An arginine on a strand of the target, a NUDIX domain-containing protein from Amycolatopsis, serves this binding site in two ways. Its backbone pairs with a short strand of a 65-residue minibinder, while its side chain forms salt bridges with two of the binder's acidic residues.

Target sequence: MPDEWFVAADGRRRWGRYGAAGILAATRPPRRVLLVRRAGWVHGGRGQWSIPGGALLAGETAIEAAAREFAEEMGSLPAWHPLDRYVDDVVPGEWSYTTILAECADQPDYSATLSDEHDEHVWAPVDEARRMDLFAPFARVLPRLLATLDVRSGR

Starting binder: MRFEPLSNADYLILIAYQYIAQNRDVDSEELKRRIFAAIRENPDLSPEDFREGIREIVAEVRAAQ

Modelled complex:
Amino acid sequence: MPDEWFVAADGRRRWGRYGAAGILAATRPPRRVLLVRRAGWVHGGRGQWSIPGGALLAGETAIEAAAREFAEEMGSLPAWHPLDRYVDDVVPGEWSYTTILAECADQPDYSATLSDEHDEHVWAPVDEARRMDLFAPFARVLPRLLATLDVRSGR
Amino acid sequence: MRFEPLSNADYLILIAYQYIAQNRDVDSEELKRRIFAAIRENPDLSPEDFREGIREIVAEVRAAQ
């Protein structure tokens, strides 16, 4: 669970004093991306689609947080290769969101293990993902993330 | 906003959590402690050798509980 709400220098409340991180898990072409729908009781972005992720704990790196949150929320990990990370310095020097880009060899079905923080998951074709009701901060960066997957794909 | 390359140690961390998630019947705090110590000792270890080492660590922790 995140530590607590934090008021950053831009005057906005941010979840987690140390920033947040998540993983964009994507298949090889024809590319699909793993998205999860935020449960109706969560704060911020209820019922909207995003990636698994959450706030960093004290002393945790973004990669550690992203991996921990993915394991907690999904229950298992895909067979994946990490490709890159994207750092969004939302409040420079104070709060950032880090997205790990990972390419997957499989598409596990998380229906039995998805945590109650999310009420659905899908491996969505990228064209459909662009048109889904996405959590706004994720929607803003998604085009750049997808473009990078295309450049880095194929190892 | 920027892309930053992953280090070899970053790869090892992601592999570590895959094994931790796959072995939830084992003491996860002891497993984490052993695995992350191994990463600190040799952050340039190949993923193949690291997976082999993790399997040994998992077996040892399981046997001790």

That arginine is Arg85. In the starting design, binder Arg2 and Glu4 pair with the backbone of target Val87 and Arg85, and the binder's first helix lies across target Ile63, Ala67, Leu77 and Pro82. All structures and binding outcomes described here come from computation, not from experiment. Each mutant is made from, and compared with, the best design so far, called the template.

## Mutant 1: positions 1 and 36

Met1Arg + Phe36Tyr leaves predicted binding essentially unchanged, and the starting design remains the template. Binder Met1 rests against target Tyr86 and Asp88, whereas the arginine finds no stable partner. Position 36, on the binder's second helix, only grazes target Glu64 with either ring. The methionine's packing therefore seems to contribute little.

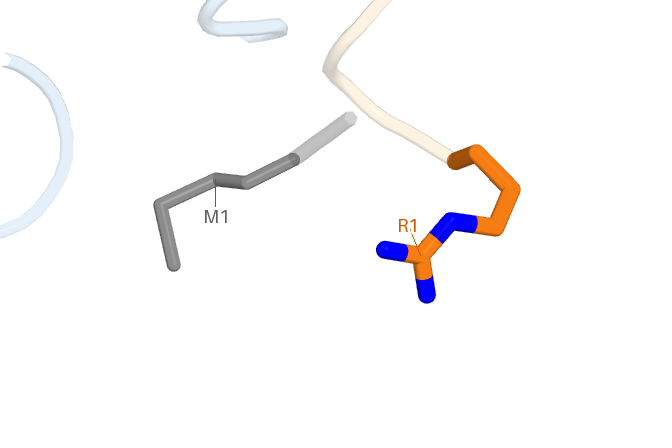
Met1Arg, with the old binder laid onto the new pose, the old side chain in gray and the new in orange; target residues, blue in other close-ups, are too distant to be drawn. Each close-up shows one of several predicted models, with close polar atoms joined by dashes; a bond that most other predictions lack is treated as absent in the text.

## Mutant 2: positions 17 and 18

Tyr17Phe + Gln18Arg is computed to be favorable and becomes the template. Binder Phe17 keeps the tyrosine's contacts with target Ala67 and Arg68 and adds Glu64. Where Gln18 reaches only target Leu77, the longer arginine extends along the loop to Pro78 and Ala79. Elsewhere, binder Pro5 gains a backbone hydrogen bond to target Arg85, while binder Phe3 loses some packing. Wider coverage of the loop is a plausible source of the gain, although this pair alone cannot separate the replacements.

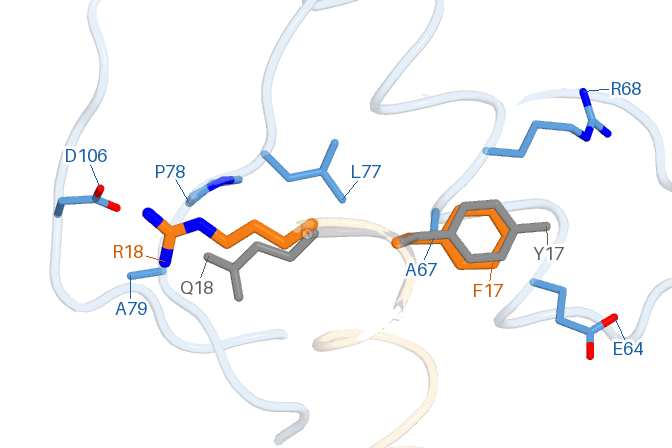
Tyr17Phe + Gln18Arg with target Glu64, Ala67, Arg68, Leu77, Pro78 and Ala79.

## Mutant 3: position 18

The reversion Arg18Gln ranks far lower than the template. Binder Arg18 lies along target Leu77, Pro78 and Ala79, but with glutamine the complex cannot be modelled reliably, so the new contacts are unknown. Because Phe17 is retained, the comparison isolates the arginine and points to it as the source of the preceding gain.

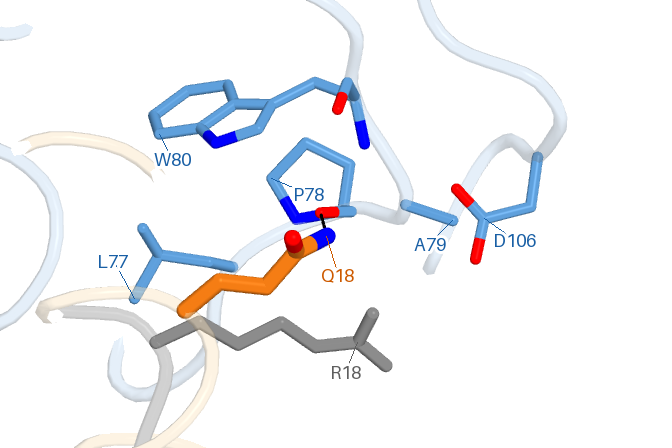
Arg18Gln with target Leu77, Pro78, Ala79, Trp80 and Asp106.

## Mutant 4: position 21

Predicted binding is reduced by Ala21Gln. Binder Ala21 sits at the rim of the interface, just brushing target Ala71 and Leu77. Glutamine also approaches target Gly75 and Ser76 but engages none of them firmly. Contacts shift elsewhere, with binder Pro5 losing its hydrogen bond to target Arg85, which suggests that the larger side chain nudges the whole binder.

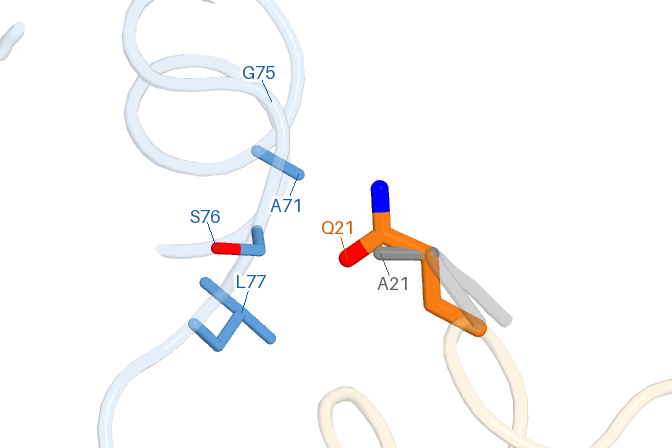
Ala21Gln beside target Ala71, Gly75, Ser76 and Leu77.

## Mutant 5: positions 1 and 13

With Met1Ser + Ile13Val, predicted binding is improved, and both replacements are carried forward. Binder Ser1 trades the methionine's packing for hydrogen bonds to target Asp88 and the backbone of Asp89. Val13 keeps the isoleucine's contacts with target Ile63 and Glu64, and binder Phe3 regains target Leu145. A small hydrogen-bond donor seems well suited to this acidic end of the target strand, though the valine may share the credit.

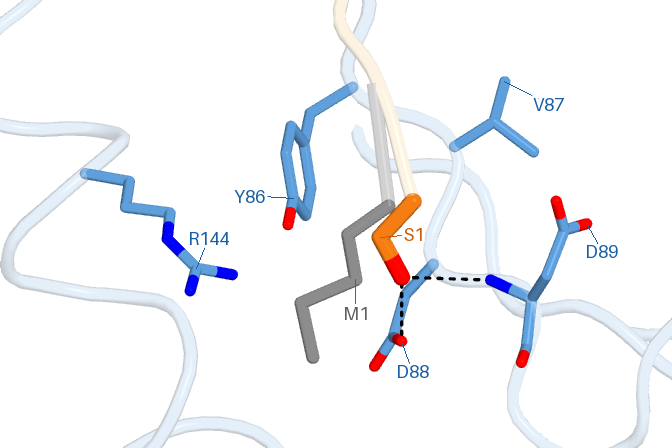
Met1Ser with target Tyr86, Val87, Asp88, Asp89 and Arg144.

## Mutant 6: positions 10 and 18

Asp10Met + Arg18Glu is computed to be strongly unfavorable. Binder Met10 lies against target Ile63 and Arg85 but cannot form the aspartate's salt bridge to the latter. In the template, binder Arg18 now hydrogen-bonds to the backbone of target Leu77 and Pro78. Glutamate has no side-chain donor for backbone carbonyls and retains only packing against Leu77. Either lost polar interaction could account for the drop.

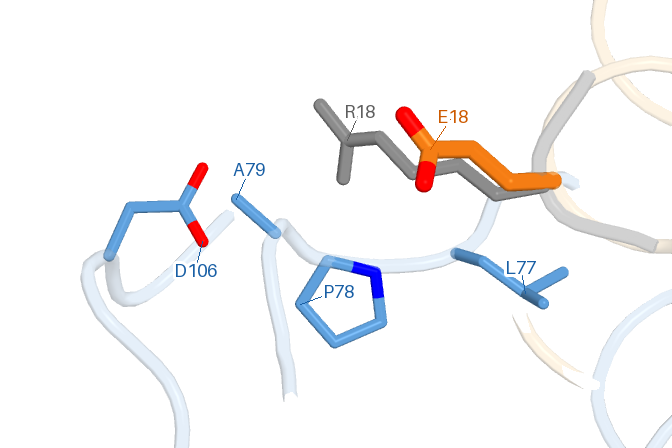
Arg18Glu with target Leu77, Pro78, Ala79 and Asp106.

## Mutant 7: position 18

On its own, Arg18Thr sharply reduces predicted binding. Threonine makes a hydrogen bond to target Trp80 but gives up all of the arginine's contacts from Leu77 to Ala79. It is probably too short to span this target loop, and the new bond does not appear to compensate.

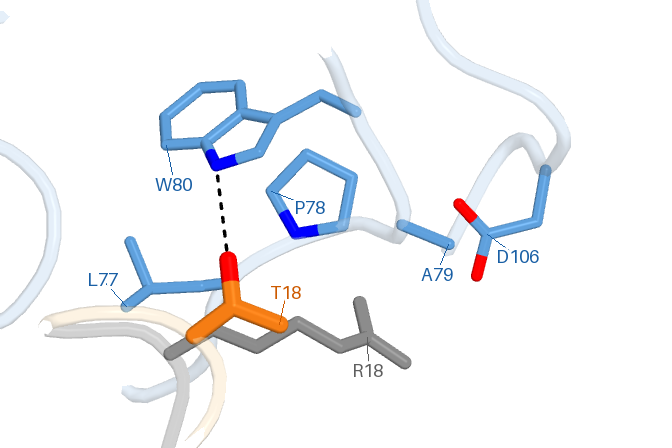
Arg18Thr with target Leu77, Pro78, Ala79, Trp80 and Asp106.

## Mutant 8: positions 1 and 6

The Ser1Gln + Leu6Gln mutant ranks far lower. Binder Gln1 still hydrogen-bonds to target Asp88 but no longer to the backbone of Asp89. Binder Leu6 nestles among target Pro82, Asp84 and Arg85; glutamine there gains a bond to the backbone of target Leu83 but loses contact with Arg85, and binder Pro5 loses its bond to that residue too. Placing an amide where a leucine packs may carry a desolvation cost, although neither replacement is tested alone.

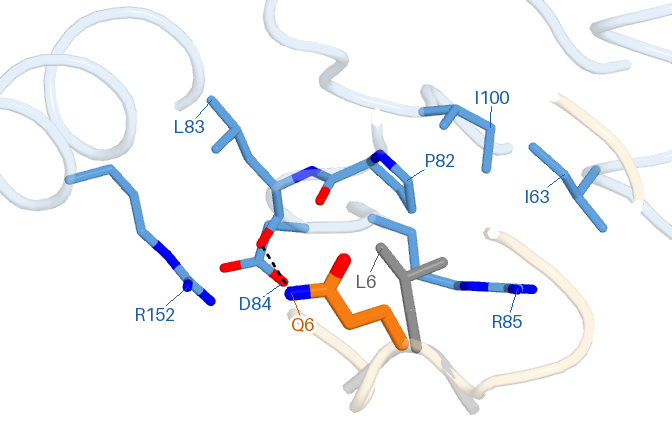
Leu6Gln among target Ile63, Pro82, Leu83, Asp84, Arg85 and Ile100.

## Mutant 9: positions 2 and 18

For Arg2Asn + Arg18Phe, predicted binding is greatly reduced. Binder Asn2 preserves backbone pairing with target Val87, but the salt bridge to target Asp89 disappears, as do the hydrogen bonds of binder Ser1. Phe18 leans on target Ser76 and Leu77, yet its ring cannot hydrogen-bond to the loop backbone. Bulk alone seems a poor substitute for arginine, though the losses at the binder's N terminus may also count.

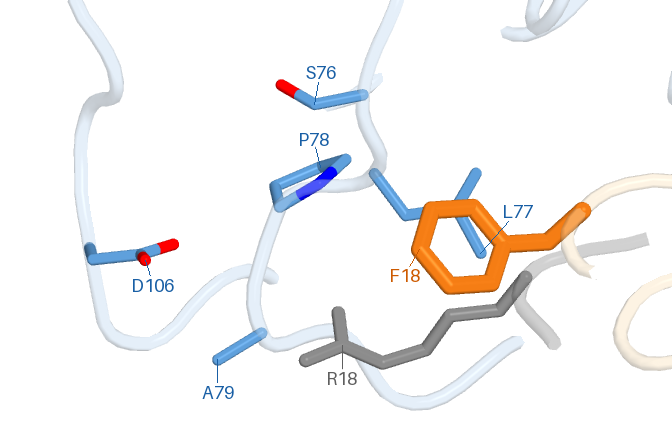
Arg18Phe with target Ser76, Leu77, Pro78, Ala79 and Asp106.

## Mutant 10: positions 2 and 3

Arg2Asn + Phe3Asn is computed to be unfavorable. The salt bridge to target Asp89 and the bonds of binder Ser1 are again lost. Binder Phe3 spans from Asp84 and Tyr86 on the target strand to Arg144, Leu145 and Thr148 on a target helix. Asparagine hydrogen-bonds to Asp84 and Thr148 but leaves the rest of that patch uncovered. Since this mutant shares Arg2Asn with the previous one and falls less far, Arg18Phe appears costlier than Phe3Asn.

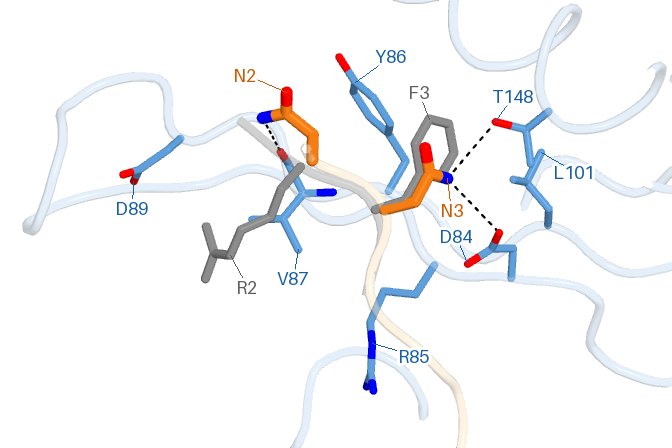
Arg2Asn + Phe3Asn with target Asp84, Tyr86, Val87, Asp89 and Thr148.

## Mutant 11: position 4

Glu4Gly ranks about level with the template, which keeps its glutamate. Glycine maintains the backbone hydrogen bond to target Arg85 while shedding the side-chain packing on Arg85 and Val87. The salt bridges to Arg85 from binder positions 4 and 10 both vanish. Strand pairing thus seems to matter more here than charge pairing, perhaps because water competes for these charges. The result also weakens the lost Asp10 bridge as an explanation for mutant 6.

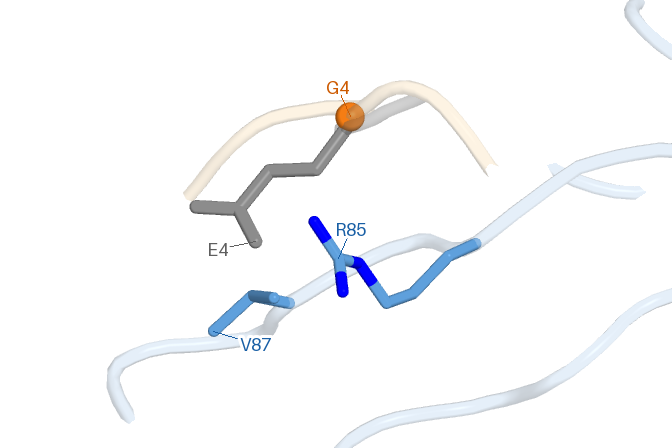
Glu4Gly opposite target Arg85 and Val87.

## Mutant 12: positions 21 and 24

Ala21Phe + Arg24Ser ranks lower. Binder Phe21 settles against target Ala71, Gly75, Ser76 and Leu77, a surface that alanine hardly reaches. Meanwhile Arg24, in a binder loop, gives up its hydrogen bond to the backbone of target Gly75, and serine makes no lasting contact. Either the added packing fails to repay that loss, or a large residue at position 21 is itself a burden, as Ala21Gln suggests.

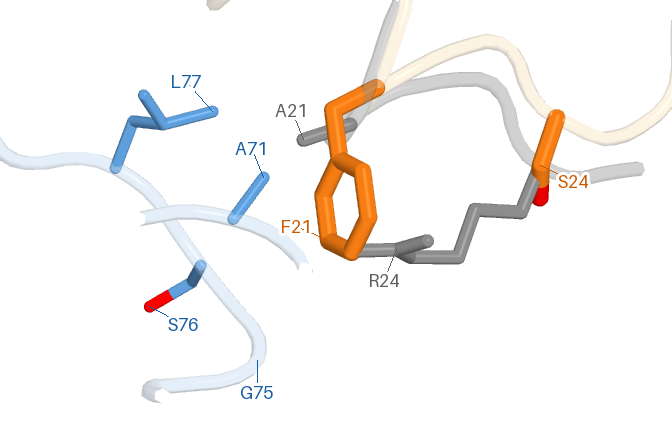
Ala21Phe + Arg24Ser beside target Ala71, Gly75, Ser76 and Leu77.

## Mutant 13: positions 5 and 14

Pro5Arg + Leu14Ile is computed to be highly unfavorable. The backbone hydrogen bond from binder Pro5 to target Arg85 is lost, and the new arginine only skims target Asp84 and Arg85. Binder Ile14 meets the same target residues as leucine, namely Ile63, Trp80 and Pro82. The contacts alone do not explain so large a drop. Loss of proline's rigidity, a positive charge near target Arg85 or a beta-branched residue in the helix could each contribute.

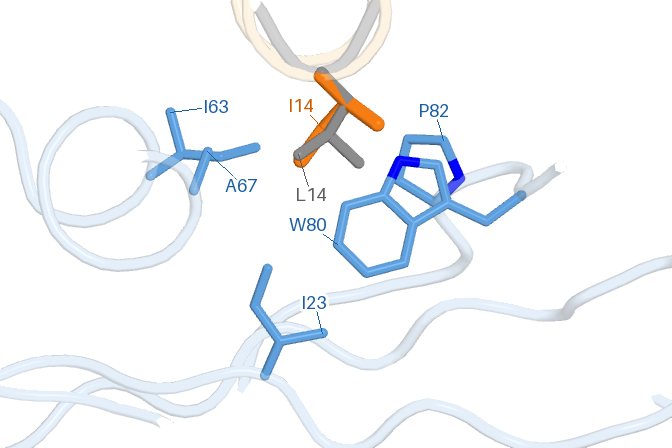
Leu14Ile among target Ile23, Ile63, Ala67, Trp80 and Pro82.

## Mutant 14: positions 13 and 36

Under Val13Met + Phe36His, predicted binding is reduced. Binder His36 gains a hydrogen bond to target Glu64, where the template's phenylalanine has no persistent contact. However, Met13 touches only Glu64, and both it and binder Asp10 lose hold of target Ile63. Uncovering that hydrophobic side chain, which either valine or isoleucine at position 13 contacts, may outweigh the new bond.

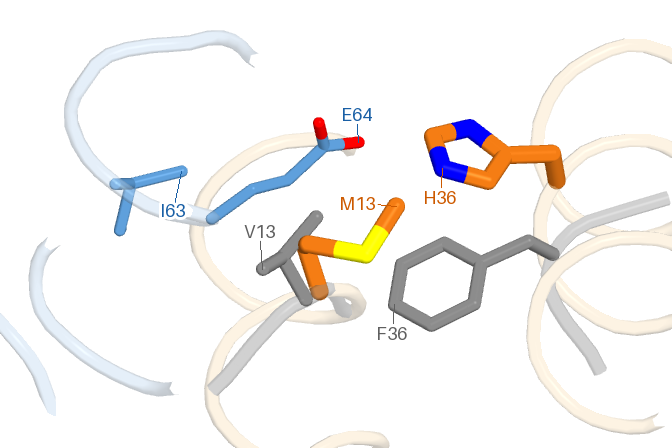
Val13Met + Phe36His with target Ile63 and Glu64.

## Mutant 15: position 24

The single replacement Arg24Gln ranks lower than the template. Arginine hydrogen-bonds to the backbone of target Gly75, whereas the shorter, neutral glutamine scarcely reaches it. This supports a role for the arginine's length or charge, and suggests that its removal also contributes to the result of mutant 12.

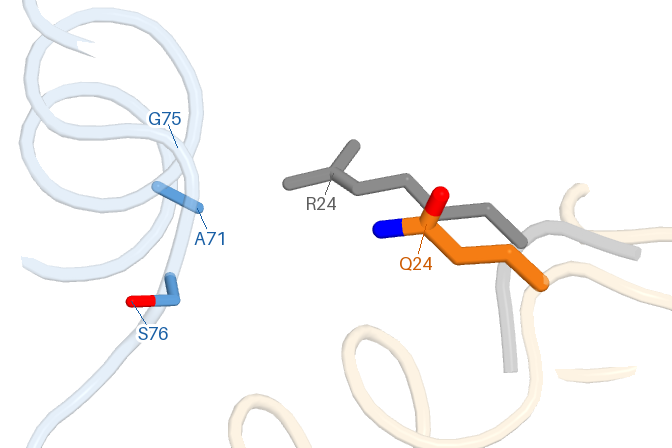
Arg24Gln near target Ala71, Gly75 and Ser76.

## Mutant 16: position 17

Phe17Tyr, which restores the starting residue, is computed to be favorable and is adopted. The ring stays against target Ala67 and Arg68 but leaves target Glu64, which binder Phe36 now contacts. Binder Arg24 also gains a hydrogen bond to the backbone of target Ala71. The hydroxyl has no evident partner, so the benefit may come from a subtle reseating of the binder. Tyr17Phe in mutant 2 was thus probably carried along by Gln18Arg.

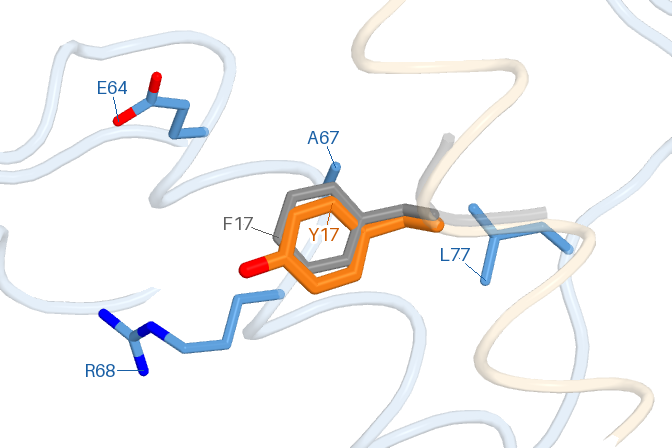
Phe17Tyr with target Glu64, Ala67, Arg68 and Leu77.

## What the predictions favor

The best design overall carries Met1Ser + Ile13Val + Gln18Arg. It ranks far higher than the starting binder, and its interface is predicted with confidence.

Final binder: SRFEPLSNADYLVLIAYRYIAQNRDVDSEELKRRIFAAIRENPDLSPEDFREGIREIVAEVRAAQ

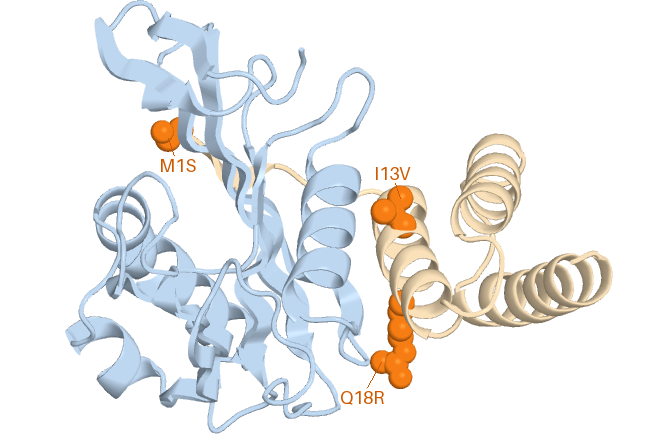
The whole final complex, with the target in pale blue, the binder in pale orange and the side chains that differ from the start as orange spheres.

The predictions favor, most clearly, long hydrogen-bond donors that reach the backbone of the target loop from Gly75 to Ala79. Arginine fills this role at binder positions 18 and 24, and every mutant that removes either one ranks lower, by a wide margin at position 18. Between them, position 21 is best left small.

Along the target strand, the models favor backbone pairing through binder positions 2 and 4, with the side chain at 4 largely dispensable. Paired replacements give more tentative support to serine at 1 and arginine at 2 facing target Asp88 and Asp89, an aromatic ring at 3, proline at 5 and leucine at 6. On the binder helix, they similarly support a compact hydrophobic residue at 13 and leucine at 14 over target Ile63. Tyrosine outranks phenylalanine at 17, against target Ala67 and Arg68.

The changes to avoid are shortening either loop-binding arginine or removing its charge, enlarging position 21, and trading hydrophobic packing at positions 3, 6 or 13 for isolated hydrogen bonds.